The site on this Lrp/AsnC family transcriptional regulator, from the Rhizobium/Agrobacterium group, posed a mixed chemical problem. Glutamates lay among hydrophobic side chains, lysines and exposed loop backbone, so a binder had to cover nonpolar surface while accommodating charged groups that are costly to remove from water.

Target sequence: MKPIFVQLRCAPGKTYEVADAIYKTELVSELYSTSGDWDLLLKIYLPEGEEIGKFVNEKIASIAGIERSLTTLTFTAF

Starting antibody Fv: VH: QVQLKQSDAELVKPGASVKISCKASGYLAKVQVSHWVKQKPEQGLDWIGYIIVSNGFTKYNEKFKDKVTLTADKSSSTASMHLNSLTSEDSAVYFCKREIEELEYWGQGTTLTVSS VL: DILMTQSHKFMSTSVGDRVSITCKASQDIGDELAWYQQKPGRSPKVLIYSASNRYTGVPDRFTGSGSGTDFTLTISNVQSEDLTDYFCQQDYNNPLTFGVGTKLELK

The predicted pose of the binder on its target:
């Protein structure tokens, strides 16, 4: 599996609630709070054959309290 | 480093059900995806579906959705495939493939023979 | 479903030769293709992922090439242990699908 990274912007006061919901999905290998324009950073290994946009929207972006998401694909690990 | 052990070969009668298991051991990551593959003699491979071991989420090949149920036990890193209403067409070698991060591992295969 | 076609069921070669096994997808799959080796009575072993990347521990005589619909596995300096079956598999879309295989045998 190749990893993808998802950055989330949460509604004011909702970051811990969203992080808890993300953790409870058990889909995410790493979860961090971050500074700057984004509140959370997720590392996800996507099952082979899955469409990335659909998977992220159905399993992650659907969680209450998320205002924006940005998905970053990976191609090569150095 | 990581090893997959599948359950032993099965000889069963038509109409029965069977469970084939696949246990991962060694240096494991939290998120594991277990795929299942059917191989009949002198035929190609058929993908059955997958289960995410950590949370039980499944995806099935449409042609197997009424034949197969996938389950997982997170604490033992064991994925299981349940085959119902067996016929001679279900006689095959069944493999599990476990995706753990960037790597993949294969079980030794389980031979299922359905004979009257 | 994406059909994976290996046009030669059998190919003959000699130890030390160079051989190329082909695989064609029924639609553009980018580089989402793997090559497997399988010996009789054994489980598949991944050789190449993402069309051209050699899997860990695979000898560098195995080379994958191609993208889109046409893919090739090339074995340089064929060894006796290489005389076995080879499959391609697409991982672009569900259901995942396999070629029927090419058996490499001694000339």
């Amino acid at each position: 599996m190749k990893p993808i990274f998802v950055q989330l912007r949460c509604a004011p006061g909702k970051t811990y609630e969203v992080a808890d919901a993300i953790y409870k999905t058990e889909l995410v290998s790493e979860l961090y709070s971050t500074s700057g324009d984004w509140d959370l950073l997720l590392k996800i290994y996507l099952p082979e054959g899955e469409e990335i946009g659909k998977f992220v929207n159905e399993k992650i972006a659907s969680i209450a309290g998320i205002e924006r998401s940005l998905t970053t694909l990976t191609f090569t690990a150095f | 480093q990581v090893q997959l052990k599948q359950s032993d070969a099965e000889l069963v009668k038509p109409g029965a059900s069977v469970k084939i298991s696949c246990k991962a051991s060694g240096y494991l990551a939290k998120v594991q995806v277990s795929h299942w593959v059917k191989q009949k003699p002198e035929q190609g491979l058929d993908w059955i579906g997958y289960i995410i071991v950590s949370n039980g989420f499944t995806k099935y090949n449409e042609k197997f959705k009424d034949k197969v149920t996938l389950t997982a036990d997170k604490s033992s890193s064991t994925a299981s495939m349940h085959l119902n209403s067996l016929t001679s067409e279900d006689s095959a070698v069944y493999f599990c493939k476990r995706e753990i991060e960037e790597l993949e591992y294969w079980g030794q295969g389980t031979t299922l023979t359905v004979s009257s | 479903d994406i059909l994976m076609t290996q046009s030669h069921k059998f190919m003959s070669t000699s130890v030390g030769d160079r051989v190329s096994i082909t695989c064609k997808a029924s639609q553009d799959i980018g580089d989402e293709l793997a090559w497997y080796q399988q010996k009789p009575g054994r489980s598949p072993k991944v050789l190449i992922y993402s069309a051209s990347n050699r899997y860990t521990g695979v000898p560098d005589r195995f080379t994958g090439s191609g993208s889109g619909t046409d893919f090739t596995l090339t074995i340089s300096n064929v060894q006796s242990e290489d005389l076995t079956d080879y499959f391609c598999q697409q991982d672009y879309n569900n259901p995942l699908t396999f070629g029927v295989g090419t058996k490499l045998e001694l000339k």

All structures and effects came from comparing predicted interfaces, and none was measured. Residues are numbered sequentially along each chain, not by an antibody scheme.

In the starting model, heavy CDR-H1 and CDR-H2 covered target T25 to L27 and P47, CDR-H3 met target M1, Y45 and E48, and light CDR-L3 faced target E48 to E50. Each trial was compared with the parent sequence, meaning the best design up to that point.

## Trial 1: light N94L

The light N94L variant was predicted to gain affinity for the target. In CDR-L3, the asparagine had rested against target G49 and hydrogen-bonded to target E50. Leucine gave up that bond but stayed against G49 and formed a backbone hydrogen bond with it. Heavy E99 also gained a bond to the target E48 backbone, and heavy E102 replaced heavy E101 as the backbone partner of target M1. Better backbone pairing may explain the gain. The swap was carried forward.

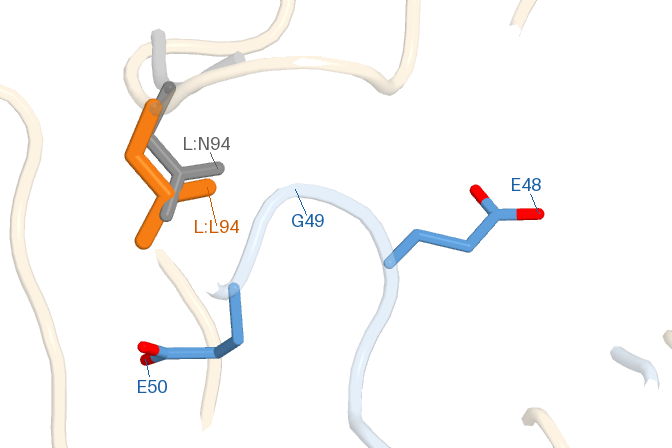
Light N94L, with the old side chain in gray, the new one in orange, and target E48, G49 and E50 in blue. Only one of the repeated predictions is pictured each time, with dashes for its possible hydrogen bonds; the text counts only contacts that most of the models share.

## Trial 2: heavy E101L

With the parent sequence as the baseline, heavy E101L sharply lowered predicted affinity. This CDR-H3 glutamate had lain against target Y45. The variant could not be placed reliably on the target, so no new contacts were available to explain the loss. The swap was dropped.

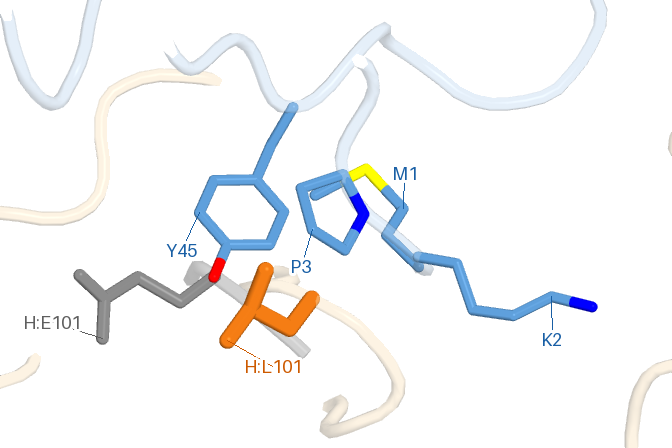
Heavy E101L, overlaid on the parent's pose, near target M1, K2, P3 and Y45.

## Trial 3: light N93K

Light N93K was neutral for predicted binding. Asparagine and lysine both only grazed target G49 from CDR-L3, and the added positive charge found no acidic partner. The parent sequence was retained.

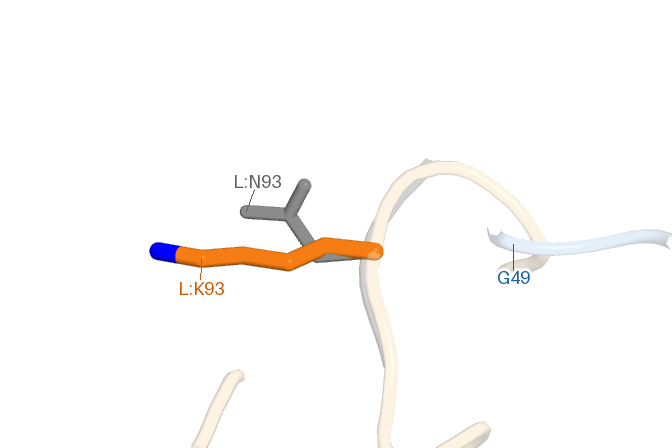
Light N93K beside target G49.

## Trial 4: light D91T

The light D91T variant gained affinity in the prediction. The CDR-L3 aspartate had held a negative charge close to target E48. Threonine preserved both the contact with E48 and the backbone hydrogen bond to target G49, so relief of charge repulsion was the likely benefit. The swap joined the parent sequence.

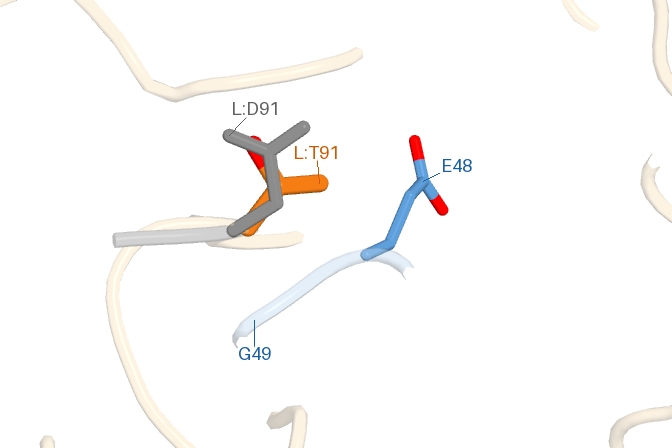
Light D91T beside target E48 and G49.

## Trial 5: heavy I52D and F57W, light L94N

Relative to the parent sequence, heavy I52D and F57W with light L94N greatly lowered computed affinity. In CDR-H2, aspartate lost most of the isoleucine's contact with target L27, while tryptophan reached both L27 and target K59. Light N94 recovered its bond to target E50 but reversed an earlier favorable swap. That reversal and a charge beside hydrophobic L27 were both plausible costs, though their shares could not be separated. None was kept.

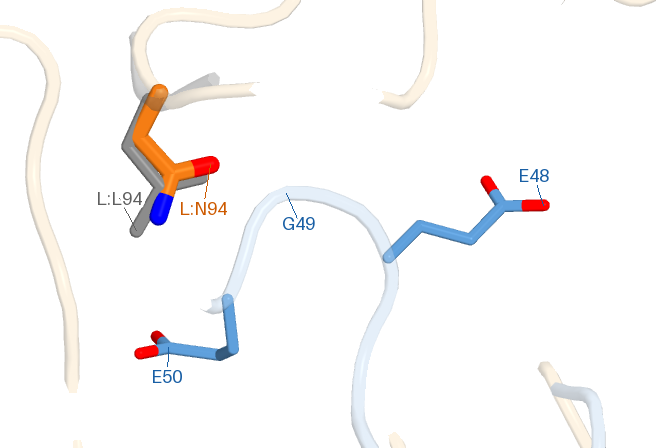
Light L94N beside target E48, G49 and E50.

## Trial 6: heavy K30Q

Heavy K30Q was strongly unfavorable for modelled binding. The CDR-H1 lysine had made only marginal contact with target Y23 and E26, and the glutamine variant had no dependable binding geometry. Positive charge near E26 may have mattered, but such faint contacts did not explain so large a loss. Lysine stayed.

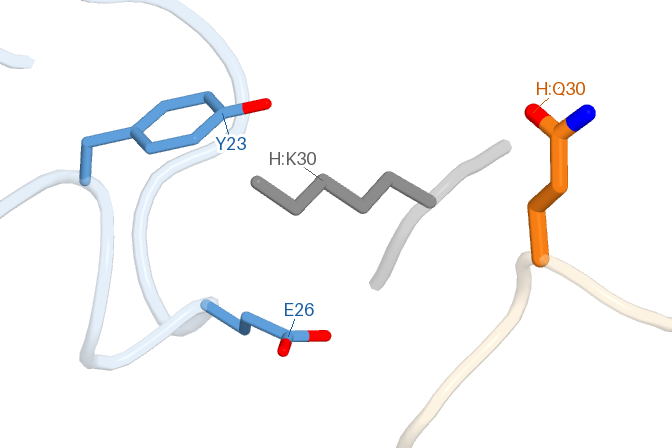
Heavy K30Q near target Y23 and E26.

## Trial 7: heavy Y50L, S54F and N55W

The variant with heavy Y50L, S54F and N55W was predicted to lose much affinity. In CDR-H2, tyrosine had covered target P47 and hydrogen-bonded to target E50, whereas leucine scarcely reached the target. Serine and asparagine had bonded to the backbone of target E26 and T25, respectively, and their aromatic replacements offered only packing. The salt bridges from heavy K59 to target E50 and heavy K74 to target E26 also disappeared, although heavy K30 gained one to E26. Added bulk apparently could not repay the lost polar bonds, and the set was discarded.

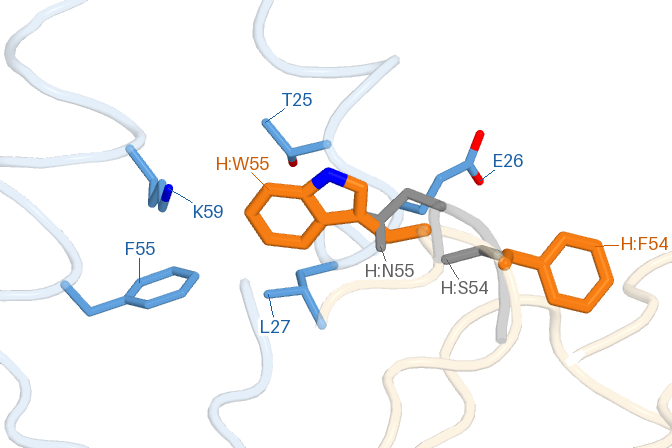
Heavy N55W and S54F near target T25, E26, L27, F55 and K59.

## Trial 8: heavy K97H and E102V, light L96Y

Against the parent sequence, heavy K97H and E102V with light L96Y steeply reduced expected affinity. In CDR-H3, K97 had formed a salt bridge with target E48, and E102 had bonded to target M1 and Y45. Light L96 in CDR-L3 had flanked E48. Histidine is mostly uncharged, valine's side chain cannot hydrogen-bond and tyrosine needs more room, so any could have contributed. No reliable complex emerged, and none was kept.

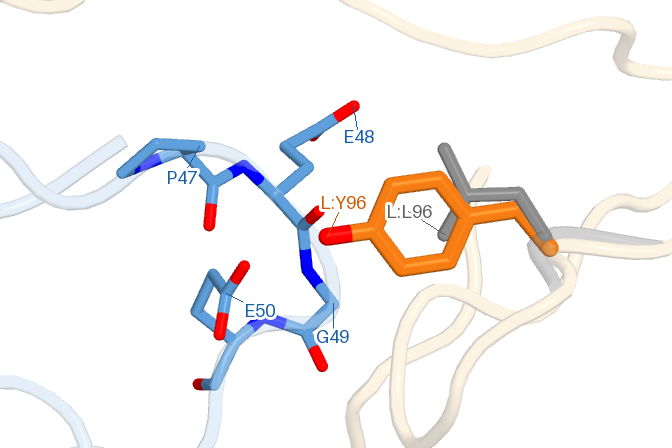
Light L96Y, overlaid on the parent's pose, near target P47, E48, G49 and E50.

## Trial 9: light N93K

Light N93K, now tested with light T91 present, was again neutral for predicted binding. Either side chain only brushed target G49, suggesting a peripheral position. The parent sequence was unchanged.

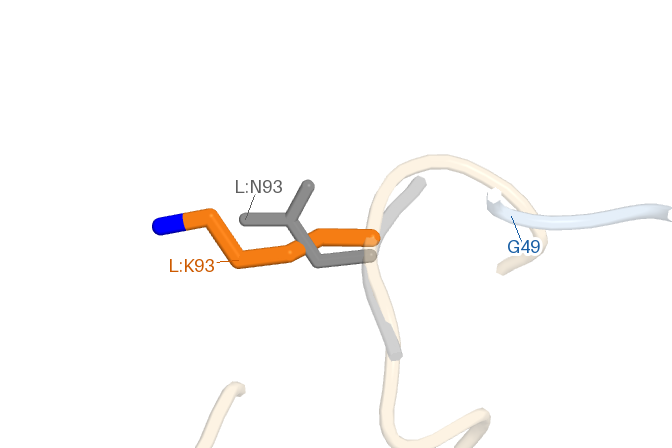
Light N93K next to target G49.

## Trial 10: heavy F57D and E104Q, light Y92L

The variant combining heavy F57D and E104Q with light Y92L was predicted to gain affinity. In CDR-H2, phenylalanine had leaned on target K59, and aspartate turned that contact into a salt bridge. In CDR-H3, glutamine removed a negative charge near target E48 and made no steady contact itself. Light position 92 remained at the fringe of target G49, while heavy I52 gained contact with target P47. Better charge matching was a reasonable explanation, although no swap was tested alone. All three were carried forward.

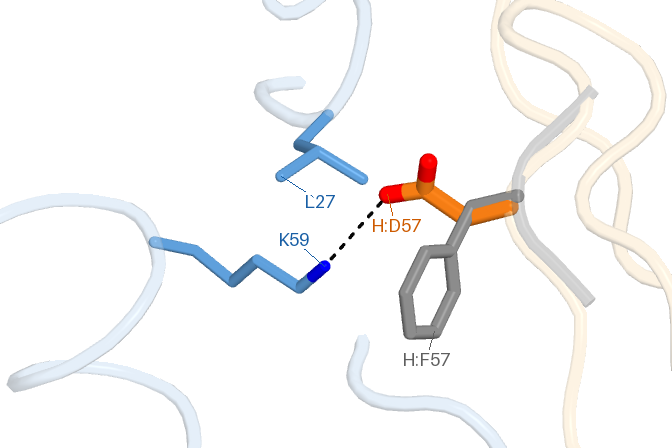
Heavy F57D near target L27 and K59.

## Trial 11: heavy V33W

With the new parent sequence as the baseline, heavy V33W greatly lowered predicted affinity. The CDR-H1 valine had sat against target P47. Tryptophan kept that contact and reached target F55, but heavy I52 lost P47 and light L94 lost target E50. The large ring may have displaced its neighbors. The swap was rejected.

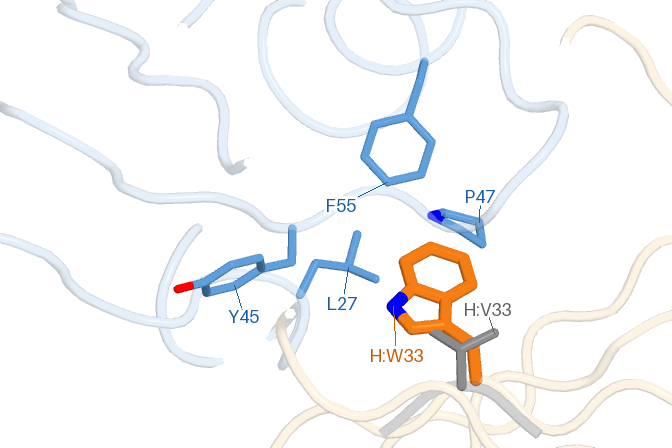
Heavy V33W among target L27, Y45, P47 and F55.

## Trial 12: light Q89N

Light Q89N was neutral for computed binding. The CDR-L3 glutamine had hydrogen-bonded to target E48, which the shorter asparagine hardly reached, and heavy I52 lost contact with target P47. Neither interaction therefore appeared essential. The parent sequence kept glutamine.

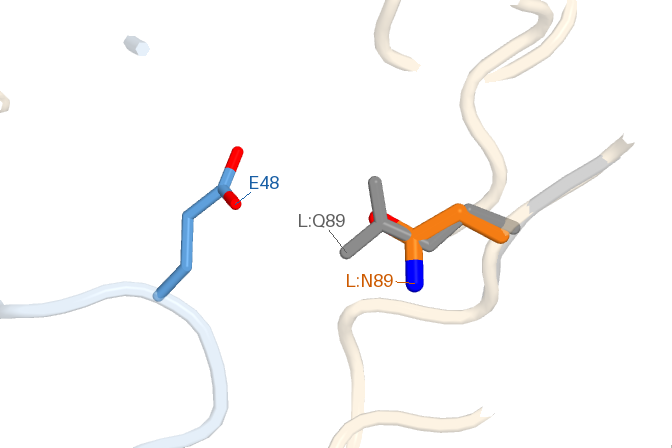
Light Q89N beside target E48.

## Trial 13: heavy V33L

The heavy V33L variant was expected to lose a great deal of affinity. Leucine retained valine's contact with target P47 and added target M1, but heavy I52 left P47 and heavy E99 lost its bond to the target E48 backbone. Even modest extra bulk seemed to disturb the fit here. Valine stayed.

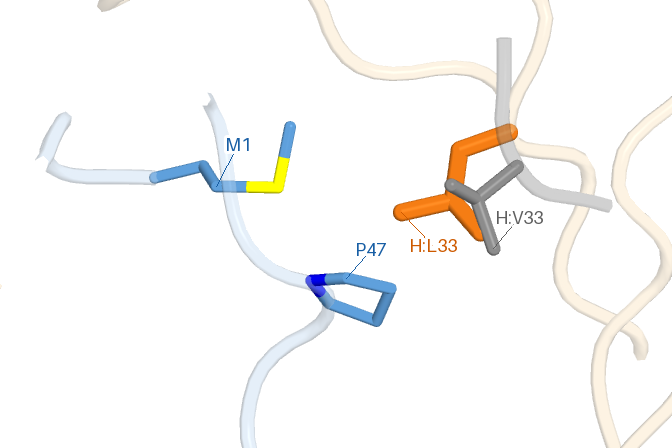
Heavy V33L near target M1 and P47.

## Trial 14: heavy E99Y and E102L, light T91E

Compared with the parent sequence, heavy E99Y and E102L with light T91E sharply reduced modelled affinity. The CDR-H3 glutamates had hydrogen-bonded to the target E48 backbone and to target Y45, respectively. The swaps removed those side chains and returned an acid to light position 91, beside E48. These were plausible costs, but the variant's placement was too uncertain to confirm them. The set was dropped.

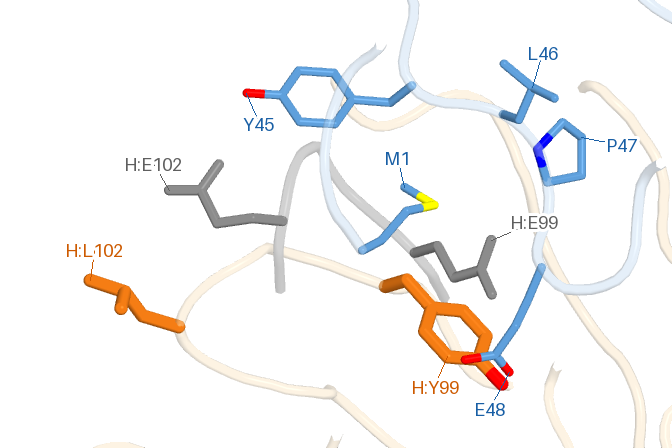
Heavy E99Y and E102L, overlaid on the parent's pose, near target M1 and Y45 to E48.

## Trial 15: heavy V33K

Heavy V33K was unfavorable for predicted binding. Lysine maintained valine's contact with target P47 and added a hydrogen bond to the target Y45 backbone, while heavy E102 lost its own bond to Y45. Flexibility and the new bond may explain why lysine cost less than leucine or tryptophan. The swap was not kept.

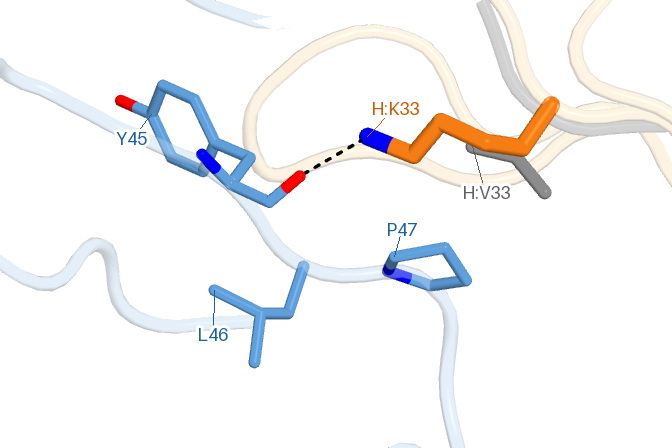
Heavy V33K beside target Y45, L46 and P47.

## Trial 16: heavy E101G, light E32D and L92Y

The variant with heavy E101G and light E32D and L92Y showed a large predicted loss of affinity. Glycine traded the glutamate's contact with target Y45 for a backbone bond to target M1. Light position 32, in CDR-L1, had no steady contact either way, and light position 92 still only skimmed target G49. Elsewhere, heavy K30 and V31 lost their packing against target E26 and L27. The earlier E101L result made glycine a suspect, but this trial did not isolate it. None was kept.

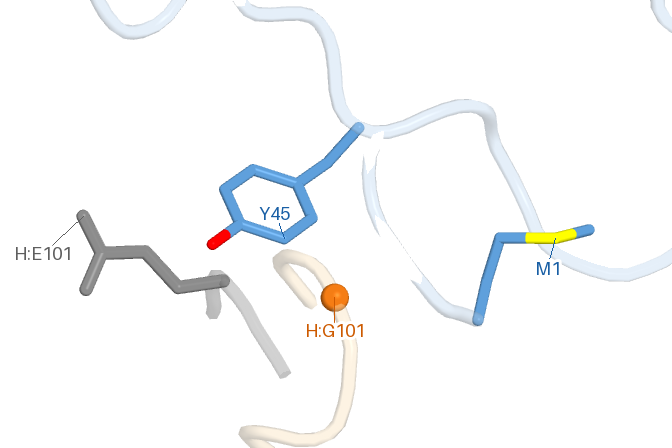
Heavy E101G near target M1 and Y45.

## Trial 17: heavy S54T

Relative to the parent sequence, heavy S54T lowered predicted affinity. Threonine preserved the CDR-H2 serine's hydrogen bond to the target E26 backbone, but heavy K30 no longer rested on E26, nor heavy I52 on target P47. The extra methyl group may have shifted the loops, although the contacts gave no clear cause. Serine stayed.

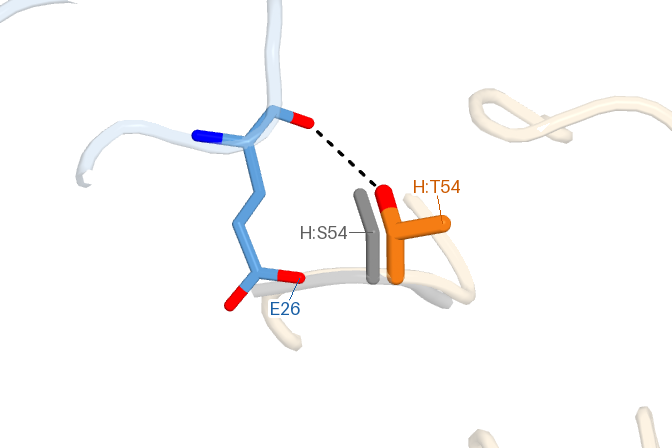
Heavy S54T beside target E26.

## Final design and target preferences

The best design came from trial 10 and was predicted to bind far better than the start. It carried heavy F57D and E104Q with light D91T, Y92L and N94L.

Final sequence: VH: QVQLKQSDAELVKPGASVKISCKASGYLAKVQVSHWVKQKPEQGLDWIGYIIVSNGDTKYNEKFKDKVTLTADKSSSTASMHLNSLTSEDSAVYFCKREIEELQYWGQGTTLTVSS VL: DILMTQSHKFMSTSVGDRVSITCKASQDIGDELAWYQQKPGRSPKVLIYSASNRYTGVPDRFTGSGSGTDFTLTISNVQSEDLTDYFCQQTLNLPLTFGVGTKLELK

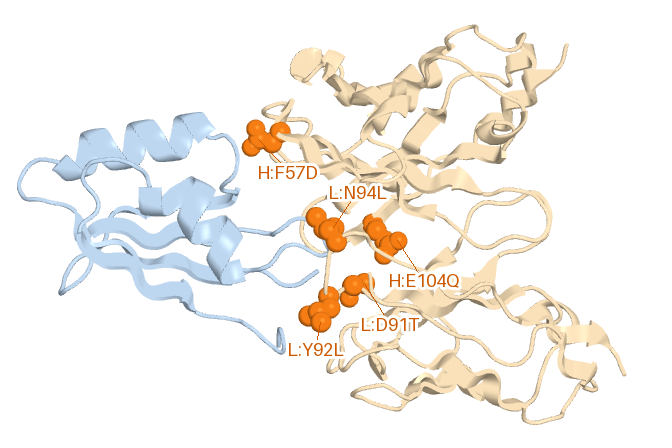
The whole final complex, with the target in pale blue, the binder in pale orange and the side chains that differ from the start as orange spheres.

Around target E48 to E50, the predictions favored less negative charge and good backbone pairing. Neutral light T91 and L94 bonded to the target G49 backbone, heavy K97 and K59 paired with the glutamates, and heavy Y50 bonded to E50. Binder acids remained where they had partners: heavy D57 with target K59, heavy E99 with the target E48 backbone, and heavy E101 and E102 with target Y45.

Over target L27 and P47, the favored design used aliphatic heavy V31, V33 and I52, with valine preferred at position 33 to every larger residue tried. Near target T25 and E26, it used positive heavy K30 and K74 and small polar heavy S54 and N55. Single swaps supported heavy K30, V33, S54 and E101 and light T91 and L94, whereas the other assignments rested on combined swaps or modelled contacts alone.

The predictions argued against an acid at light 91, added bulk at heavy 33 or 54, and the tested replacements of heavy K30 and E101. Overall, they favored matched charges and side chains that fitted the available space over larger ones that merely reached more of the target.